# Shaping a minibinder against a Streptomyces anti-anti-sigma factor

The binder covered a mostly helical surface on an anti-anti-sigma factor from an unclassified Streptomyces. Leucine, methionine and valine side chains lay there among serines and threonines, alongside arginine and histidine.

Target sequence: MTDAPPARILRLSSTLIGPDALKITVRGELDVDSAPEFQDAVAEQLTAHAGLRSLHVDCGGLALCDSMGLSALLMVHRRTSTLGVRLHLEERPPALDRLLTVTGTLEHLTAPPVPPRLPLH

Starting binder, 93 residues: SEEEEEKEEEAIMKSLIRLAERHLEMAKESGEYSSRIINAVPRIIKYMKKLKEEYEYSSPERRSKIFRRFQKFFQIFIRYVFDKPEEEKKKRQ

The predicted pose of the binder on its target:
Amino acid sequence: MTDAPPARILRLSSTLIGPDALKITVRGELDVDSAPEFQDAVAEQLTAHAGLRSLHVDCGGLALCDSMGLSALLMVHRRTSTLGVRLHLEERPPALDRLLTVTGTLEHLTAPPVPPRLPLH
Amino acid sequence: SEEEEEKEEEAIMKSLIRLAERHLEMAKESGEYSSRIINAVPRIIKYMKKLKEEYEYSSPERRSKIFRRFQKFFQIFIRYVFDKPEEEKKKRQ
Repeated sequence: MTDAPPARILRLSSTLIGPDALKITVRGELDVDSAPEFQDAVAEQLTAHAGLRSLHVDCGGLALCDSMGLSALLMVHRRTSTLGVRLHLEERPPALDRLLTVTGTLEHLTAPPVPPRLPLH
Repeated sequence: SEEEEEKEEEAIMKSLIRLAERHLEMAKESGEYSSRIINAVPRIIKYMKKLKEEYEYSSPERRSKIFRRFQKFFQIFIRYVFDKPEEEKKKRQ
């Protein structure tokens, strides 16, 4: 008899948590094998819900996020920023916070929206 | 431990350089970036590679400084590729 395999398979669900706020729950591992699935799922939801003001990614069930997972988060952040959608990375496990801290990406991925655009100099 | 921390930092630098290289190629193909940005990013990556190499041959005290400098250059890369940076024609004095 062997131990049950870890719940590493990426599992995503989404729900509206307000008229212009969407929550995506992420469980399992975010890595080279699953990063495209995560990115595609987010893109699909942003397309399906035009006019969102915020996207809330619940990271509480995330078992692993490596550098390819970081790449996926950066791509999602870029897409939400282009659309004027505020990204919230919620319930981050300590391992994710450590990755974002040691890579120097925490502020970029978690900062509130920039105030009205500064004029070109 | 210090040895385990240094192994982690080295692995992170290797991973971030590969990440940056992949995203540079994607950026070239996308057509979304000015030629000034596309030409600057390879130089940032080259310097990150130089810092990783210097890290490998440095004392523990210098390694900490080199890693922090590597992190700063990766943040610059992030701003070029993942932020919507304003055009480079702006005054930058």

The binder met this surface mainly through its first and third helices. All structures were models, and every effect on binding was predicted from them rather than measured. Each mutant carried swaps in the binder and was compared with the running best, initially the starting design.

## Mutant 1: I12Y

I12, in the binder's first helix, packed against target V102 and T103. The I12Y variant was predicted to be a much weaker binder than the running best.

Y12 kept target V102 but traded T103 for L99, while binder F74 picked up T103. The long, polar-tipped ring probably fitted this spot less well than compact isoleucine.

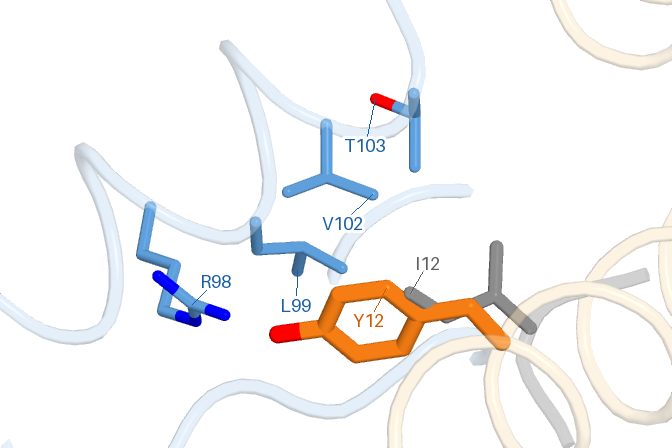
I12Y beside target R98, L99, V102 and T103, with the old side chain gray, the new one orange and target residues blue. These views use one predicted model apiece and draw its polar contacts as dashes; only those that persist from model to model count as bonds in the text.

## Mutant 2: L19I, F67M, I78Y

L19, in the first helix, rested on target L70 and S71. In the third, F67 grazed target V102, and I78 lay against target L74 and H108. With these swaps present, predicted binding appeared greatly diminished.

No reliable bound structure emerged. Branching near the backbone at 19 or extra bulk at 78 might have spoiled the fit, but the effects could not be separated.

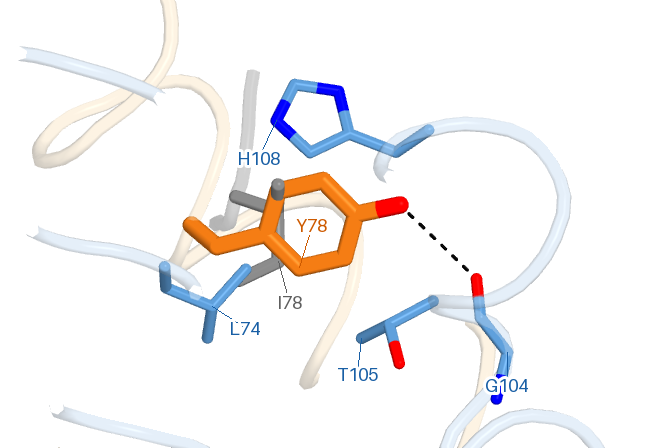
I78Y near target L74, G104, T105 and H108.

## Mutant 3: L19I, I78A

This pair again replaced L19, on target L70 and S71, and I78, on target L74 and H108. In silico, affinity declined sharply relative to the running best.

The complex could not be modelled with confidence. Alanine may have left a hollow at 78, although L19I, shared with the previous mutant, could also have been responsible.

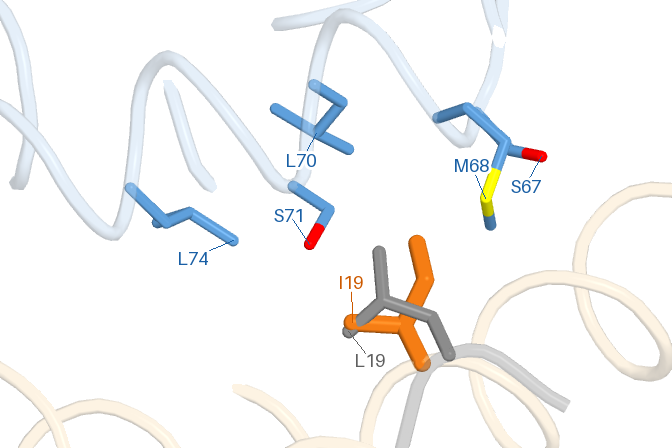
L19I near target S67, M68, L70, S71 and L74.

## Mutant 4: L16A, R22N, E86K

In the first helix, L16 contacted target T103 and R22 leaned on target M68. E86, in the fourth, had no steady partner. With the three swaps introduced, computed affinity fell steeply.

The binder's placement became uncertain. Shortening two packing side chains plausibly removed useful nonpolar surface, though neither change was tested alone.

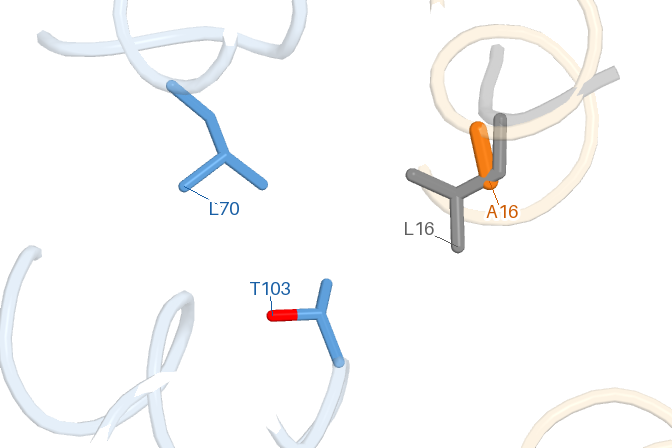
L16A near target L70 and T103.

## Mutant 5: H23Q, S64K, D83G

H23, in the first helix, hydrogen-bonded to target S71 and packed against target M75. Third-helix S64 made no lasting contact, and loop residue D83 brushed target H108. Once these swaps were in the sequence, expected affinity was lower.

Q23 only skimmed target S71, and K64 found no partner. G83 gained a backbone hydrogen bond to target R78, and binder K84 bonded to the backbone of target V114, but binder Y33 and F82 lost R78. Giving up a ring that both bonded and packed may have outweighed the gains.

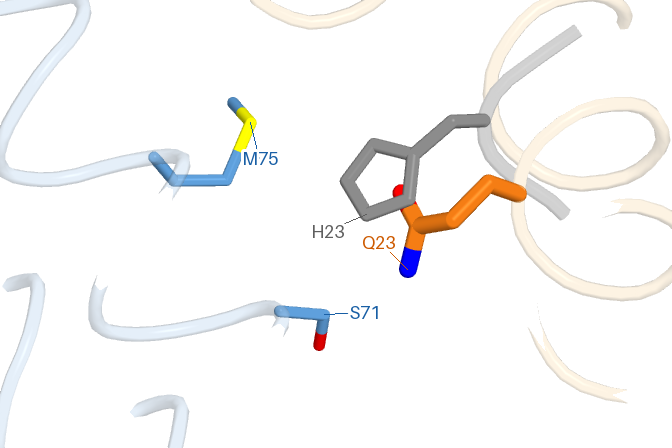
H23Q beside target S71 and M75.

## Mutant 6: H23T, E32W, I78S

H23 engaged target S71 and M75, loop residue E32 just reached target R78, and I78 covered target L74 and H108. Toward the target, this variant was modelled as by far the weaker binder.

It had no dependable docked position. Threonine might have been too short to replace histidine, and serine too polar to face leucine, but no single cause was established.

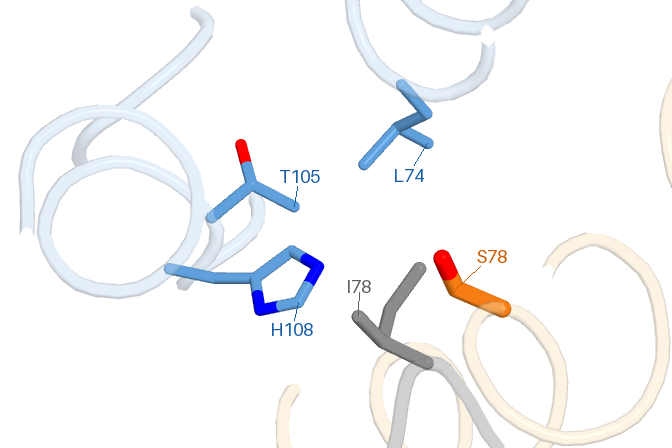
I78S near target L74, T105 and H108.

## Mutant 7: Y33E

Y33, in a binder loop, hydrogen-bonded to target R78. In the presence of Y33E, predicted binding appeared diminished.

E33 made no steady contact, and binder L19 lost target L70. Glutamate can pair with arginine, but here the shorter side chain apparently lacked the necessary reach or direction.

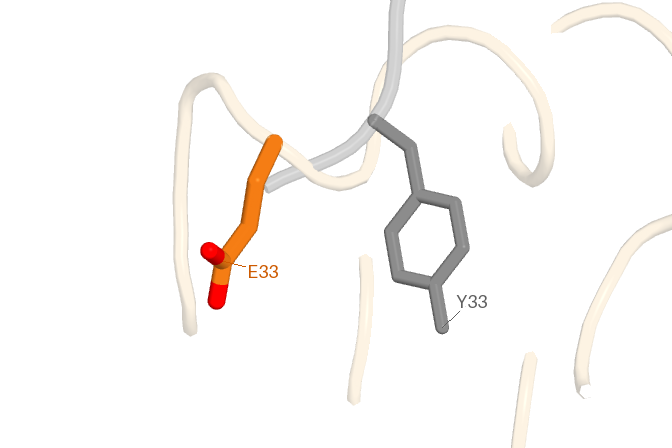
Y33E with the old binder laid onto the new pose and no target residue close enough to draw.

## Mutant 8: L19Y, Y33E, K91E

L19 sat on target L70 and S71, Y33 bonded to target R78, and fourth-helix K91 had no regular partner. Computed affinity dropped far below that of the running best.

No trustworthy pose was found. Y33E had been unfavorable alone, and a rigid ring at 19 may have added crowding.

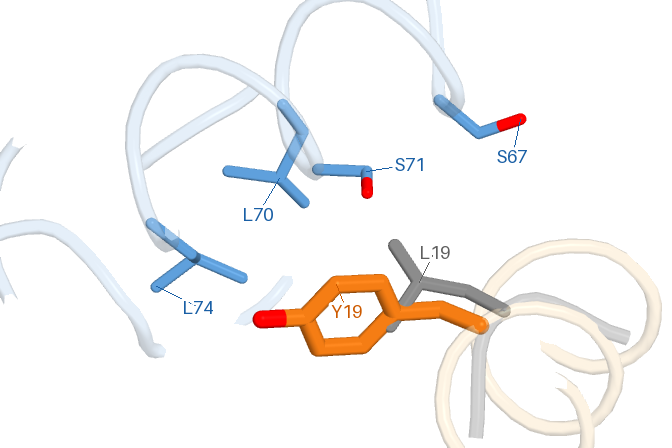
L19Y, with the variant laid onto the earlier design's pose, near target S67, L70, S71 and L74.

## Mutant 9: L16V, I78W, F82L

L16 touched target T103, I78 met target L74 and H108, and third-helix F82 spanned target L74, M75 and R78. With these swaps introduced, predicted affinity fell heavily.

The binding arrangement was unresolved. All three replacements were hydrophobic, which suggested that size and shape mattered as well as oiliness.

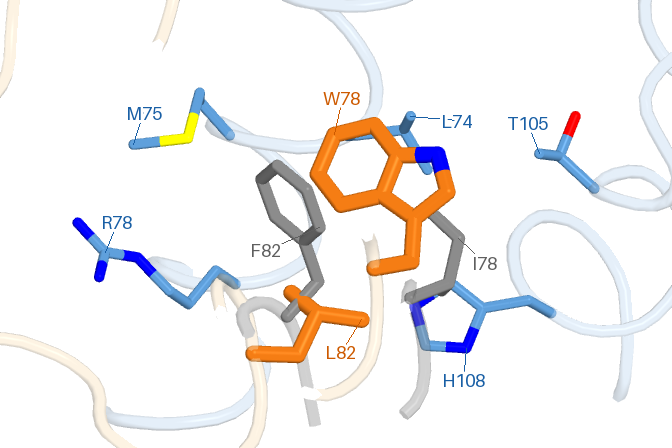
I78W and F82L near target L74, M75, R78, T105 and H108.

## Mutant 10: L19M, Q75K

L19 packed against target L70 and S71, while third-helix Q75 hydrogen-bonded to the backbone of target G104. Once both swaps were in place, expected affinity was higher, and this mutant became the running best.

M19 kept both neighbors and added target M68. K75 packed against target G104 instead of bonding to it, and binder F82 lost target R78. Flexible, unbranched methionine may have followed the surface better, though the credit belonged to the pair.

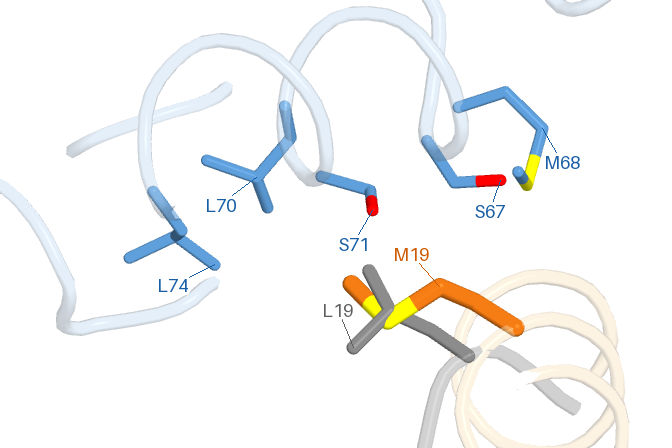
L19M beside target S67, M68, L70, S71 and L74.

## Mutant 11: M19S, Y33A, Q71M

M19 covered target M68, L70 and S71, and Y33 bonded to target R78. Third-helix Q71 hydrogen-bonded to the backbone of target V102. The variant was predicted to bind much more weakly than the running best.

Its pose was unreliable. Stripping away a packing side chain and two hydrogen-bonding groups together probably cost too much.

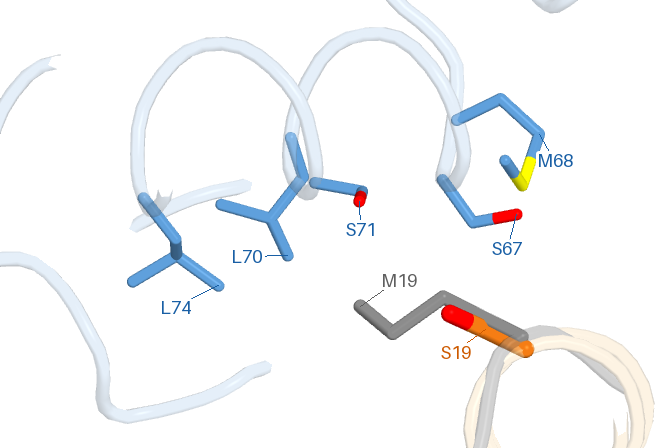
M19S, with the variant laid onto the earlier design's pose, near target S67, M68, L70, S71 and L74.

## Mutant 12: F74Y

F74, in the third helix, nestled against target L70 and T105. With F74Y present, modelled binding appeared severely diminished.

Y74 made only glancing contact with target L70, L74, T103 and T105. The added hydroxyl likely found neither room nor a bonding partner, unseating the ring.

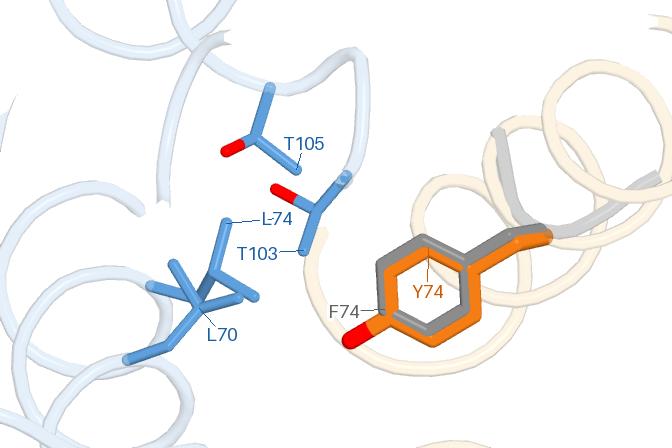
F74Y beside target L70, L74, T103 and T105.

## Mutant 13: D83S

Loop residue D83 lightly touched target H108. In silico, the variant's affinity was about on par with the running best, which was retained.

S83 had no steady contact, and binder V81 lost its backbone hydrogen bond to target R78. The aspartate seemed to contribute little.

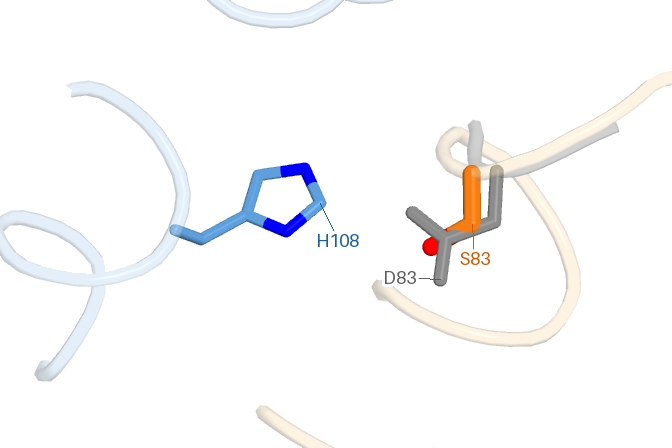
D83S near target H108.

## Mutant 14: R22I

R22 lay against target M68. With R22I introduced, predicted affinity rose, giving a new running best.

I22 kept that contact, while binder M19 gained target S67 and binder F82 gained target S71. A compact hydrocarbon probably suited methionine better than a long, charged side chain and let the neighbors settle closer.

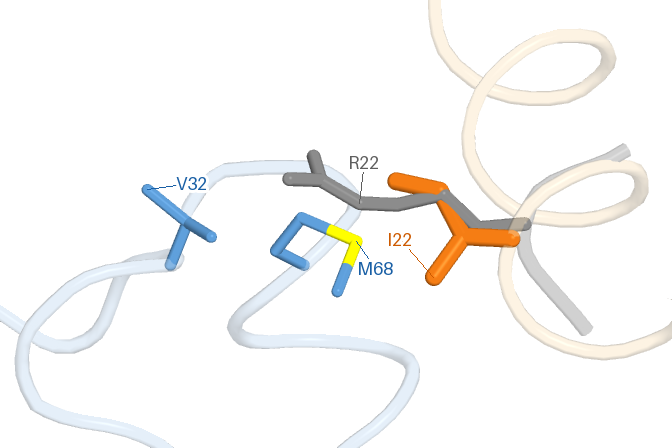
R22I near target V32 and M68.

## Mutant 15: I78V

I78 packed against target L74 and H108. Once I78V was in the sequence, computed affinity was higher, and the swap was carried forward.

V78 had the same partners, so the contacts did not explain the gain. Losing one carbon may have eased a tight fit while preserving the branched, nonpolar shape.

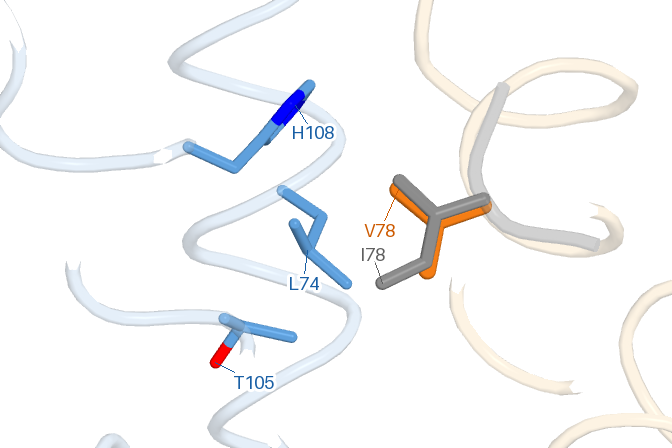
I78V beside target L74, T105 and H108.

## Mutant 16: E8I, P85M

First-helix E8, salt-bridged to target R98 in the starting design, now only grazed target R98 and V102. Fourth-helix P85 rested on target T82. This variant was modelled as much the weaker binder.

I8 had no stable partner, and M85 lay against target V114 instead. Binder M19 lost target S67, and binder F82 lost target S71. Removing either the negative charge or the rigid proline may have shifted the binder.

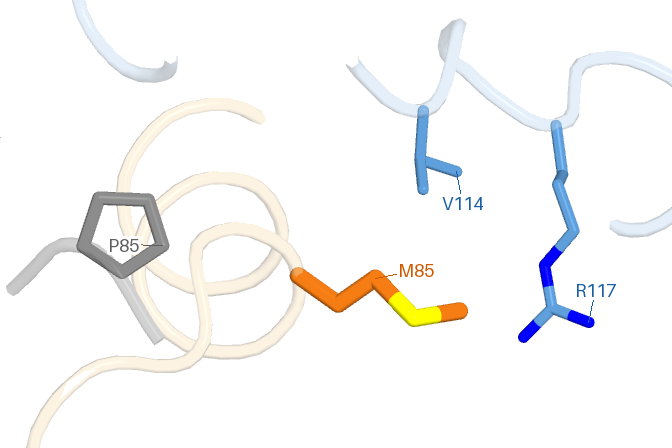
P85M, with the old binder laid onto the new pose, near target V114 and R117.

## Mutant 17: L16Y

L16 packed against target T103. In the presence of L16Y, predicted binding appeared drastically reduced.

No convincing complex was obtained, but the swap was made alone, and tyrosine was probably too bulky. The earlier mutants containing alanine or valine here were also compatible with a preference for leucine's size.

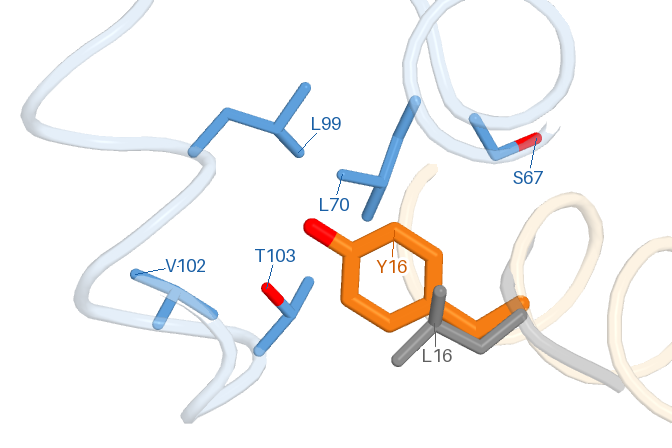
L16Y near target S67, L70, L99, V102 and T103.

## Mutant 18: E8Q, F82Y, E88Y

E8 skimmed target R98 and V102, F82 packed against target S71, L74 and M75, and fourth-helix E88 had no steady contact. Computed affinity declined greatly relative to the running best.

Q8 still brushed target R98, and Y88 remained unengaged. Y82 kept the packing and added a hydrogen bond to target S71, so the contacts offered little explanation. Burying a hydroxyl or losing negative charge might have been costly.

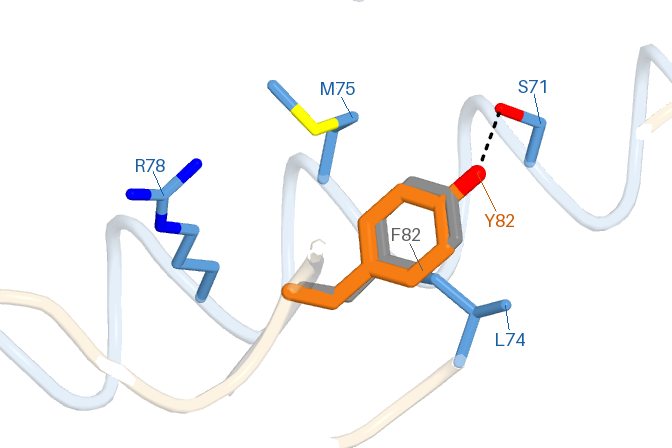
F82Y beside target S71, L74, M75 and R78.

## Mutant 19: Q71R, D83S, K90R

Q71 hydrogen-bonded to the backbone of target V102. Neither D83 nor fourth-helix K90 now had a steady partner. With these swaps introduced, predicted affinity rose, and all three were kept.

R71 preserved the bond and also packed against target T103 and G104. S83 made a backbone hydrogen bond to target R78, R90 stayed unengaged, and binder S15 lost a backbone bond to target S67. Arginine's reach was a plausible contributor, since D83S had earlier made little difference alone, but Q71R was never isolated.

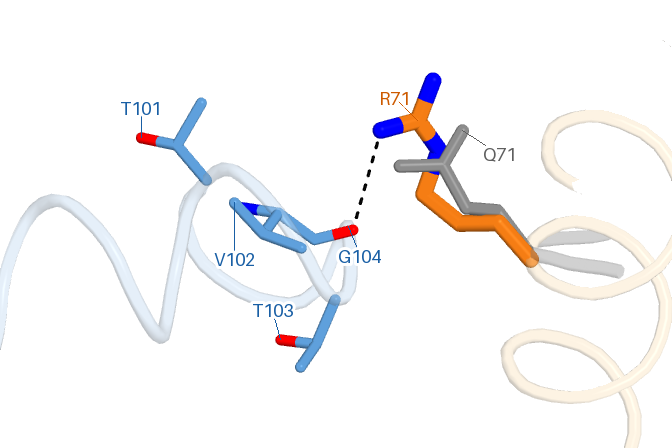
Q71R beside target T101, V102, T103 and G104.

## The final design

Mutant 19 was the best overall, combining L19M, R22I, Q71R, Q75K, I78V, D83S and K90R. It had a confidently modelled interface and was predicted to bind far better than the starting design.

Final binder: SEEEEEKEEEAIMKSLIRMAEIHLEMAKESGEYSSRIINAVPRIIKYMKKLKEEYEYSSPERRSKIFRRFRKFFKIFVRYVFSKPEEEKRKRQ

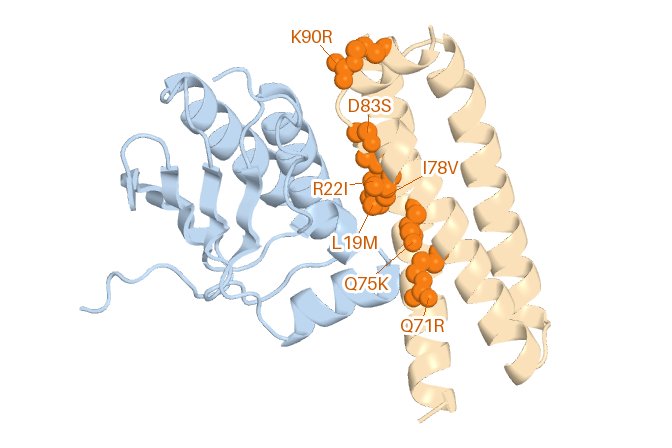
The final complex, with the target pale blue, the binder pale orange and side chains differing from the start as orange spheres.

## What the target wanted

The predictions favored closely fitted nonpolar side chains. In the binder's first helix, I12 and L16 met target V102 and T103, while M19 and I22 shared target M68. In the third, F74 rested on target T105, the small V78 on target L74 and H108, and F82 on target S71, L74 and M75.

The favored polar residues both bonded and packed: binder H23 at target S71, Y33 at target R78, and R71 along target V102 to G104. Binder E32 added a salt bridge to target R78. Support for M19, H23, R71, K75 and F82 came only from combined swaps and was less certain.

The predictions argued most directly against tyrosine at binder positions 12, 16 and 74, and against glutamate at 33. More tentatively, they disfavored aromatic rings or very small side chains at 19 and 78. An extra hydrogen bond did not guarantee better predicted binding, whereas trimming one carbon at 78 improved it.